# Shaping an antibody against a Clostridium protein

Our target was an N-acetyltransferase domain-containing protein from Clostridium, possibly just one domain of it. The site covered several strands and their adjoining loops, mixing aromatic, aliphatic and charged side chains.

Target sequence: MIEYDRRYFDKREEKIIDTLLQVLEPMIPNVTVELFYESIRIVQLYEDDRLVVGFKILHEEKKVELNCIIIPLKVKPKGIGDRIISAFLEVDKEFDYSFYITNIVTHKWYEKLLNSGAEEYGENGLYIDSIKWKPVEQNWLK

Starting antibody Fv: VH: EVQLVESGGGLVQPGGSLRLSCAASGFTSERVKDTWVRQAPGKGLEWVSVINSSGRIFYADSVKGRFTISRHNSKNTLFLQMNSLRAEDTAVYYCARIDLKSQEDVWGQGTTVTVSS VL: DIQMTQSPSSLSASVGDRVTITCRASQSVFDLLNWYQQKPGKAPKLLIFAGSFLQTGAPSRFSGSGSGTDFTLTISSLQPEDFATYYCQQDVGLSSETFGQGTKLEIK

Here is the predicted structure of the unmutated complex.
Amino acid sequence: MIEYDRRYFDKREEKIIDTLLQVLEPMIPNVTVELFYESIRIVQLYEDDRLVVGFKILHEEKKVELNCIIIPLKVKPKGIGDRIISAFLEVDKEFDYSFYITNIVTHKWYEKLLNSGAEEYGENGLYIDSIKWKPVEQNWLK
Amino acid sequence: EVQLVESGGGLVQPGGSLRLSCAASGFTSERVKDTWVRQAPGKGLEWVSVINSSGRIFYADSVKGRFTISRHNSKNTLFLQMNSLRAEDTAVYYCARIDLKSQEDVWGQGTTVTVSS
Amino acid sequence: DIQMTQSPSSLSASVGDRVTITCRASQSVFDLLNWYQQKPGKAPKLLIFAGSFLQTGAPSRFSGSGSGTDFTLTISSLQPEDFATYYCQQDVGLSSETFGQGTKLEIK
């Protein structure tokens, strides 16, 4: 179990972080968790000095925005992006939060997500509805 | 009121050393990020080094191995030990602190380092 | 290190003008971009953090937008006290916090 300083997070935030860490730990066992600005709830997950996941928790809007996902190729199992999305959607259902992905720069991944039920959100972002979401490769890590 | 005051700048020959200090007053937060930023004459801002809120330390590539940032346990004093100084290290050096709870951003007035033969 | 490129390098404008300054990162910095204002002989001052959040005490005529690699600082109606040099700074990782080269805003 990856340890982090829980003093700065409420129980909702801990559940979001813990759910994500369960997905990442088998591949990146030394992930560290940082909360940058307390007022805007930007959570950053690092492997050593490199950001691998970044997300915002917007409590007033009941939203989680995934802003960064960069997993090293050599440790990247097929479909890790879908597993991370599913982890966020699971927590979203528990707290009635909506889930968004922003800063999508890879055209192929953007199209894949649209084809899996995502909806356009802003210029480079997608909204993912847990009811409509149909990931294509559900059994990639058997 | 929150204040940062730098000291320790001066004239030094290439290959020499200086130790900069930054005195902080008025801070009560446990979560702060402390940074050294320099500005060469007529040039833009250049990030030098940081101690983040978790205590992790990072350096710009241009100073890595030559400069050492440290902070007193009370967080009232930030230091920059500068060794093996070069002409291109000539700059005004600022210390800056951001309180990660309030986002208050405080800079010192700067201290001048001149590296010249 | 992530390279930050500002455009333009300098700009002349009149009081009341709408001014835009852009910043481009060599790789995605997500939303983690700050804007600073620096007046001659003074230390920098944070105006915008995390892409679009206005710092407490900064005038509401300043706004930030963008994400990923392309960011914009906008001054909606330029005031005499806004003539300064503006810097963007990425704040993505623990290993670097690189500044752009700056944009000098001058009175026409």

Numbering runs sequentially along each chain, rather than by an antibody scheme. Antibody residues are marked heavy-chain or light-chain; all others belong to the target. Nothing was assayed: every structure and every effect on binding was computed.

## Around the target's Tyr37 loop

The starting antibody was our first lead. We began with heavy-chain Leu100Ser plus light-chain Phe49Gly and Phe53Leu. The original residues lay against Tyr37, Ile40 or both, and the leucine's backbone hydrogen-bonded to Glu38. What these substitutions did, basically, was sharply reduce predicted binding. No reliable bound structure emerged, perhaps because so much hydrophobic surface went at once.

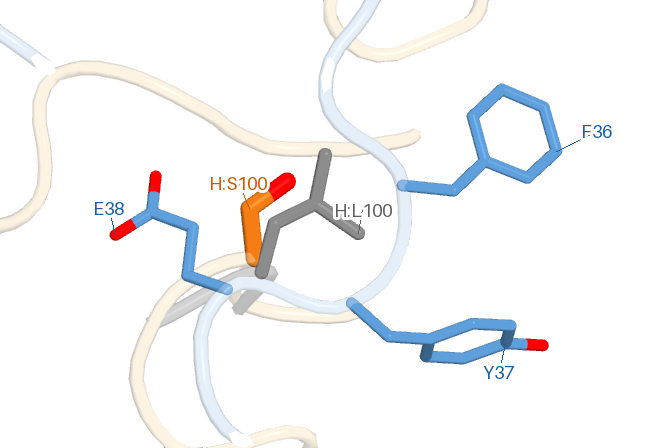
Heavy-chain Leu100Ser near Phe36, Tyr37 and Glu38, with the old side chain gray, the new one orange and target residues blue. In every panel, a dashed line is a polar contact in that particular model; the text goes by what most predictions agree on, which may be fewer bonds.

Next came heavy-chain Ile98Leu in CDR-H3, where isoleucine only grazed Tyr37. Predicted binding strength seemed level with the current lead. Leucine settled against the ring, apparently too small a gain to matter alone.

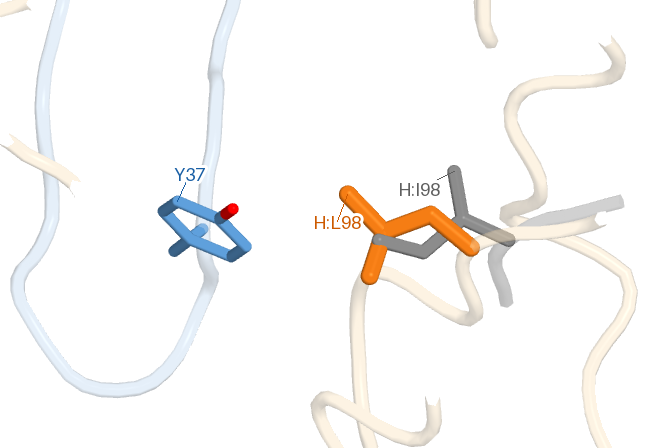
Heavy-chain Ile98Leu beside Tyr37.

## The acidic patch and the light-chain framework

The third design combined heavy-chain Lys33Arg and Phe58Tyr with light-chain Asn34Ser. The phenylalanine rested on Asp49, while the lysine brushed Phe36 and the asparagine brushed Tyr37. This yielded a binder predicted to grip about as firmly as the current lead. The new tyrosine hydrogen-bonded to the backbone of Asp48, but an exposed bond may gain little over one to water.

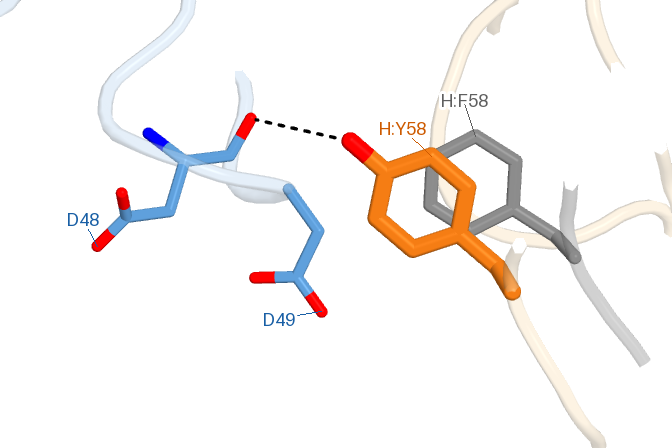
Heavy-chain Phe58Tyr beside Asp48 and Asp49.

Heavy-chain Ser54Arg and Phe58Lys replaced CDR-H2 residues that hydrogen-bonded to Glu34 and leaned on Asp49, respectively. For this variant, the computed strength of binding persisted. Lysine formed a salt bridge with Asp49, but the new arginine hardly reached Glu34, and heavy-chain Arg56 lost its bridge there. Gains and losses probably cancelled.

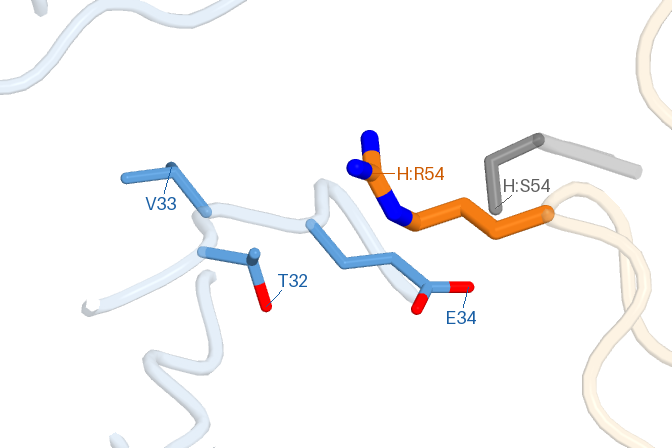
Heavy-chain Ser54Arg near Thr32, Val33 and Glu34.

Then came light-chain Phe49Trp, Gly93Ala and Ser95Tyr. The framework phenylalanine covered Tyr37 and Ile40, the glycine skimmed Tyr46, and the serine had no lasting partner. Predicted binding under these substitutions was impaired. Tryptophan kept both partners and the tyrosine reached Asp49, but heavy-chain Leu100 and Lys101 lost their packing with Tyr37 and Glu38. The added bulk may have displaced CDR-H3.

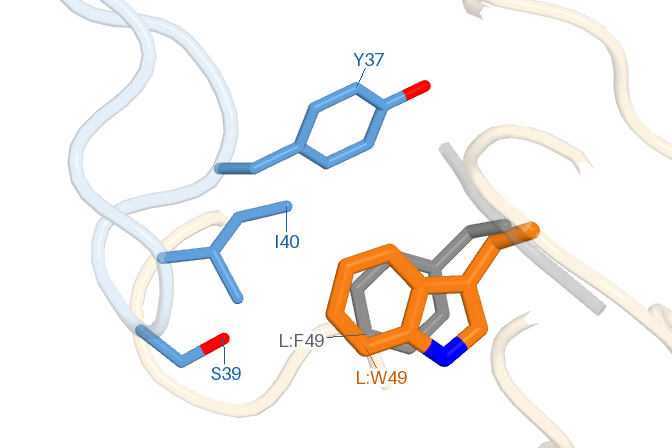
Light-chain Phe49Trp near Tyr37, Ser39 and Ile40.

## Where the two chains meet the target

Heavy-chain Ile98Leu returned, alongside heavy-chain Gln103Asp and light-chain Leu32Tyr. The glutamine touched Tyr37 and hydrogen-bonded to Ser39; the isoleucine and leucine only grazed Tyr37 and the Ile42/Gln44 pair, respectively. When these entered the current lead, predicted binding improved, and all three were carried forward.

Aspartate added hydrogen bonds to the backbone of Glu38 and Ser39, the new leucine met Tyr37, and the tyrosine reached Ile42. A carboxylate suits exposed backbone NH groups, and a larger ring can close a gap, but no single substitution could claim the credit.

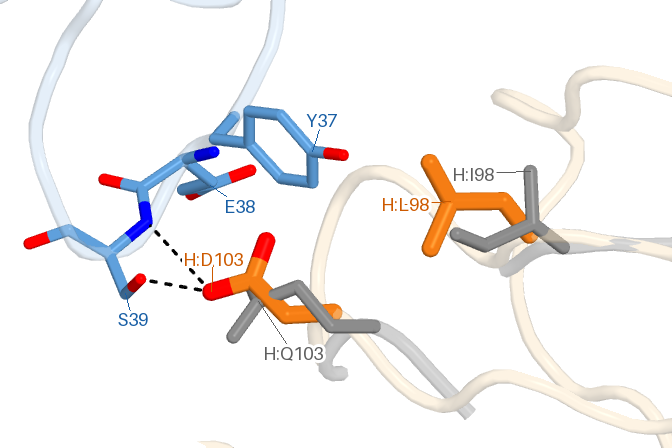
Heavy-chain Gln103Asp and Ile98Leu beside Tyr37, Glu38 and Ser39.

Light-chain Phe49Leu revisited the ring over Tyr37 and Ile40. What it did, basically, was leave predicted binding as it was. Leucine kept both contacts, suggesting that an aromatic ring was unnecessary here.

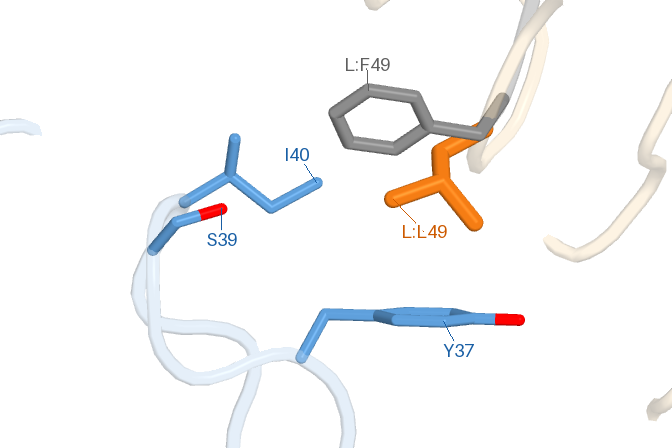
Light-chain Phe49Leu near Tyr37, Ser39 and Ile40.

Heavy-chain Asn52Thr changed a CDR-H2 residue just at the edge of Glu34. Predicted binding strength seemed higher than for the current lead, so we kept it. Threonine hydrogen-bonded to Glu34, and neighboring heavy-chain Ser53 gained bonds to Glu34 and the Leu35 backbone. The short, branched side chain may have seated the loop better along this strand, although heavy-chain Arg56 lost its salt bridge to Glu34.

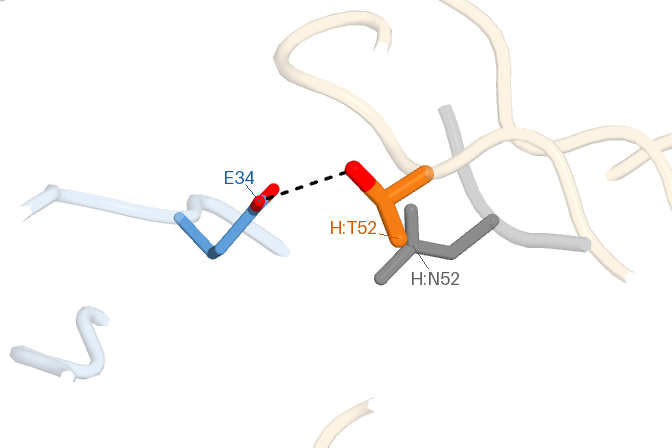
Heavy-chain Asn52Thr beside Glu34.

## The surface around the target's Lys56

Light-chain Phe53Leu, now alone, altered a CDR-L2 ring spanning Ile40 and Lys56. It yielded a binder predicted to grip less firmly than the current lead. Leucine retained only Ile40, and some CDR-H2 hydrogen bonds also vanished. Reaching the lysine probably required the longer, flat ring.

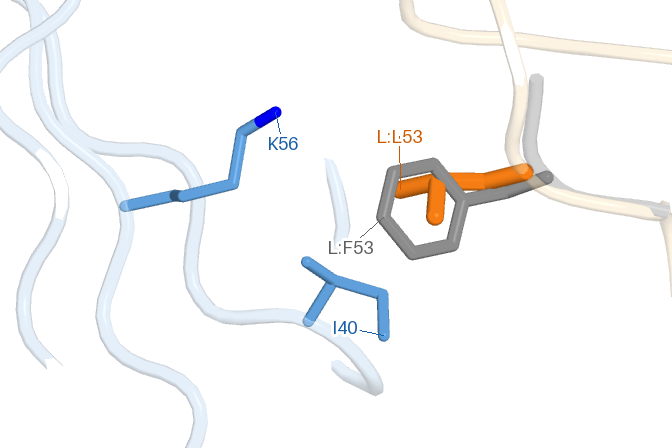
Light-chain Phe53Leu near Ile40 and Lys56.

We then paired heavy-chain Arg31Ile with light-chain Asp31Tyr. The arginine lay against Tyr8. The aspartate, though near the like-charged Glu65, bridged to Lys56 and hydrogen-bonded to Asn67 and Asn103. For this variant, the predicted strength of binding shrank sharply. Isoleucine touched Asp5 and Tyr8, and tyrosine contacted Ile42, Lys56 and Asn67, but the salt bridge and the Asn103 bond were gone. Packing may have been a poor substitute for charge pairing, though either substitution could have contributed.

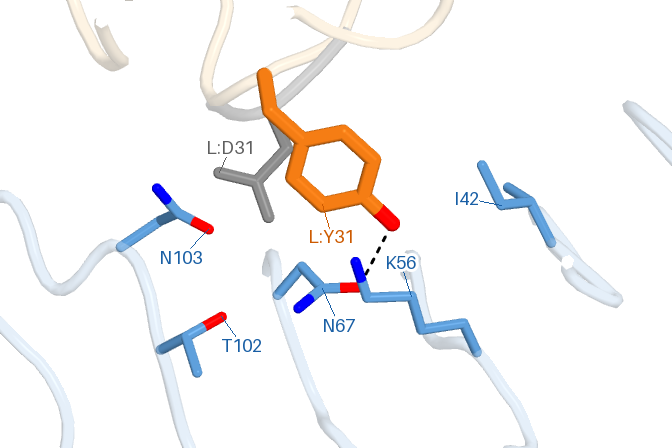
Light-chain Asp31Tyr among Ile42, Lys56, Asn67, Thr102 and Asn103.

Another design joined heavy-chain Arg31Asn, at the Tyr8 contact, with light-chain Tyr32Arg and Leu94Ile. The tyrosine touched Ile42 and Leu51; the leucine touched Glu34, Tyr46 and Asp49. Modelled binding was impaired. Asparagine and isoleucine kept their packing partners, although the latter lost a backbone bond to Asp49. The new arginine hydrogen-bonded to Gln44 and Asn67, but gave up the hydrophobic contacts and brought positive charge near Lys56, a plausible cost.

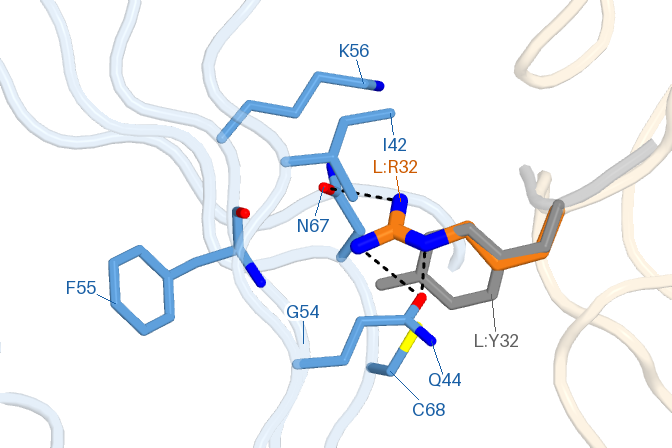
Light-chain Tyr32Arg near Ile42, Gln44, Lys56, Asn67 and Cys68.

## CDR-H3 and the target's Phe36 to Ser39

Heavy-chain Leu100Tyr came with light-chain Phe49Val. The leucine now rested on Leu35 and Phe36, and the phenylalanine on Tyr37 and Ile40. When the pair was introduced into the current lead, predicted binding improved, and both stayed.

Tyrosine lay against Phe36 and Tyr37, with a backbone hydrogen bond to Glu38, while valine kept only Tyr37. Aromatic packing plausibly helped, perhaps with the smaller valine making room. Heavy-chain Thr52 and Ser53 lost their bonds to Glu34, so those were apparently dispensable in this setting.

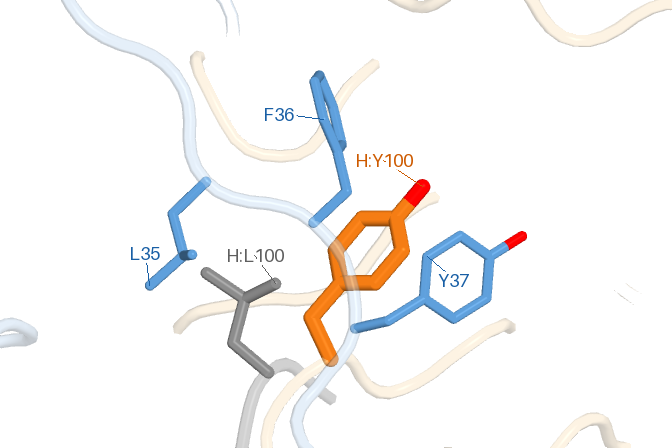
Heavy-chain Leu100Tyr beside Leu35, Phe36 and Tyr37.

Next were heavy-chain Asp103Ser and light-chain Gly93Leu. The aspartate contacted Tyr37 and hydrogen-bonded to Glu38 and Ser39, while the glycine skimmed Phe36, Gln44 and Tyr46. What they did, basically, was greatly reduce predicted binding. Serine held only the Ser39 backbone, and leucine touched Asp49, whose salt bridge to heavy-chain Arg56 disappeared. Either loss might have mattered.

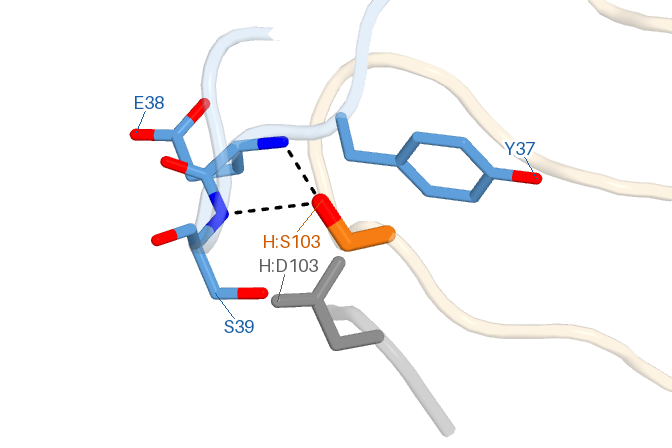
Heavy-chain Asp103Ser beside Tyr37, Glu38 and Ser39.

Heavy-chain Asp103Ser appeared again with light-chain Tyr32Phe and Asp91Val, replacing a tyrosine against Ile42 and Gln44 and an aspartate hydrogen-bonded to Tyr37. Predicted binding strength seemed far lower than for the current lead. Phenylalanine spread over Ile42, Leu51, Gly54 and Asn67, and valine met Phe36, but the Tyr37 bond went and serine again bonded only to the Ser39 backbone. The shared serine was a suspect, though never tested alone.

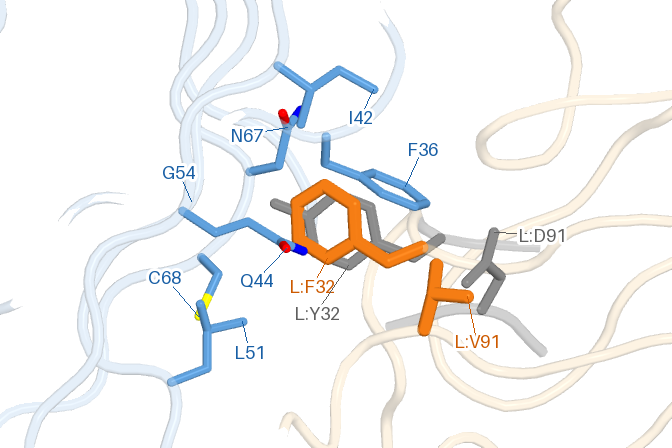
Light-chain Tyr32Phe and Asp91Val near Phe36, Ile42, Gln44, Leu51 and Asn67.

Heavy-chain Asp103Gln changed that same loop-binding aspartate, together with light-chain Phe30Tyr, whose original ring touched Leu51, Cys68, Ile70 and Asn103. This yielded a binder expected to grip just as firmly as the current lead. Glutamine retained the hydrogen bonds to Glu38 and Ser39, and tyrosine kept every partner but Leu51. Reach and hydrogen bonding therefore seemed more important than charge at heavy-chain position 103.

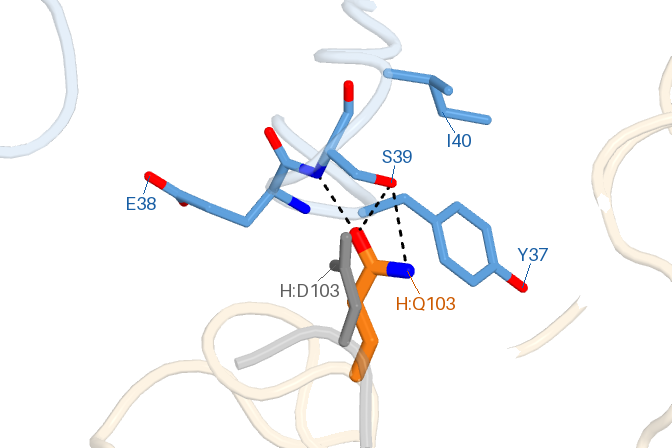
Heavy-chain Asp103Gln near Tyr37, Glu38, Ser39 and Ile40.

Heavy-chain Lys101Arg changed a residue that only brushed Glu38. The computed strength of binding persisted. Arginine stayed equally peripheral, presumably contributing little.

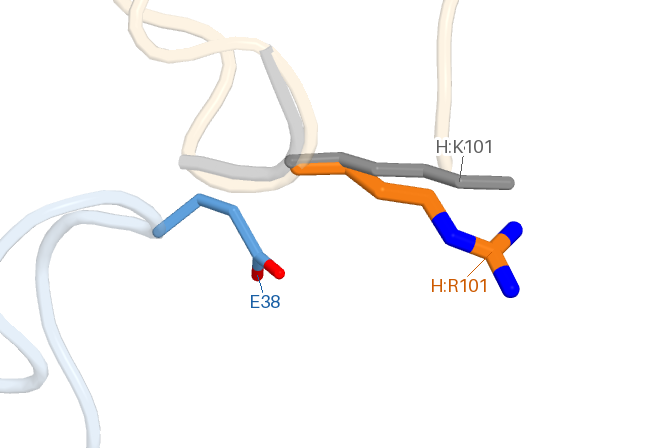
Heavy-chain Lys101Arg near Glu38.

Heavy-chain Tyr100Pro replaced the residue lying against Phe36 and Tyr37 and backbone-bonded to Glu38. Predicted binding was impaired. Proline touched only Leu35; with neither an aromatic ring nor a backbone NH, it was probably ill-equipped for this spot.

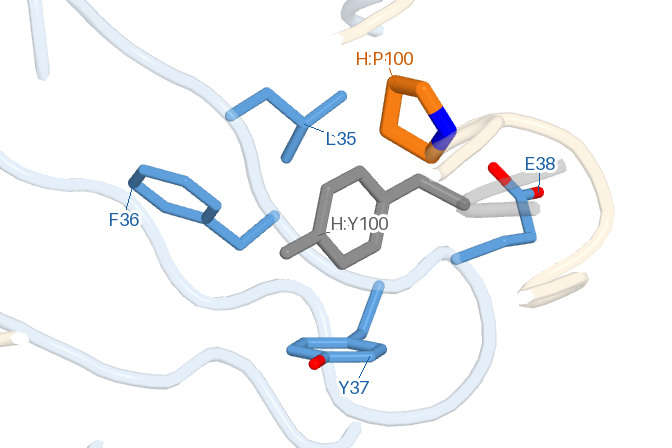
Heavy-chain Tyr100Pro near Leu35, Phe36, Tyr37 and Glu38.

## The whole interface

The best design carried heavy-chain Asn52Thr, Ile98Leu, Leu100Tyr and Gln103Asp, with light-chain Leu32Tyr and Phe49Val. It was predicted to bind far better than the start, with a confidently modelled interface.

Final sequence: VH: EVQLVESGGGLVQPGGSLRLSCAASGFTSERVKDTWVRQAPGKGLEWVSVITSSGRIFYADSVKGRFTISRHNSKNTLFLQMNSLRAEDTAVYYCARLDYKSDEDVWGQGTTVTVSS VL: DIQMTQSPSSLSASVGDRVTITCRASQSVFDYLNWYQQKPGKAPKLLIVAGSFLQTGAPSRFSGSGSGTDFTLTISSLQPEDFATYYCQQDVGLSSETFGQGTKLEIK

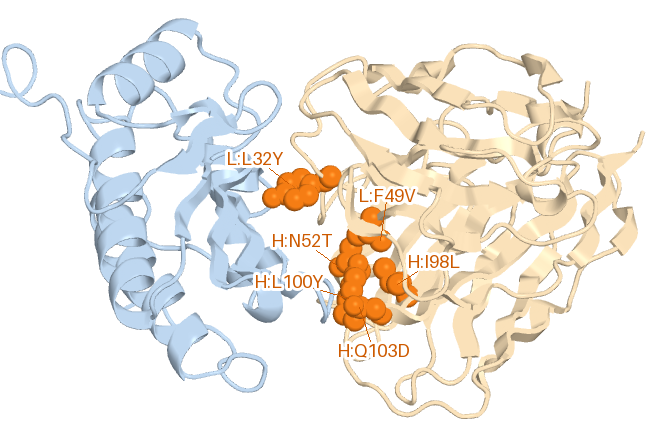
The final complex, target pale blue and binder pale orange, with side chains that differ from the start as orange spheres.

So what did this target want? Around Phe36 to Ser39, the predictions favored tyrosine at heavy-chain 100, and aspartate or glutamine at heavy-chain 103 to hydrogen-bond with the loop. Light-chain 49 needed only a modest hydrophobic side chain. Near Glu34, they favored threonine at heavy-chain 52.

Across the neighboring strands, they favored aromatic rings at light-chain 30, 32 and 53, and aspartate at light-chain 31 facing Lys56. They argued against proline at heavy-chain 100 and leucine at light-chain 53. On the less certain evidence of combined substitutions, they also discouraged serine at heavy-chain 103, positive charge near Lys56, and added bulk at light-chain 49 or 93.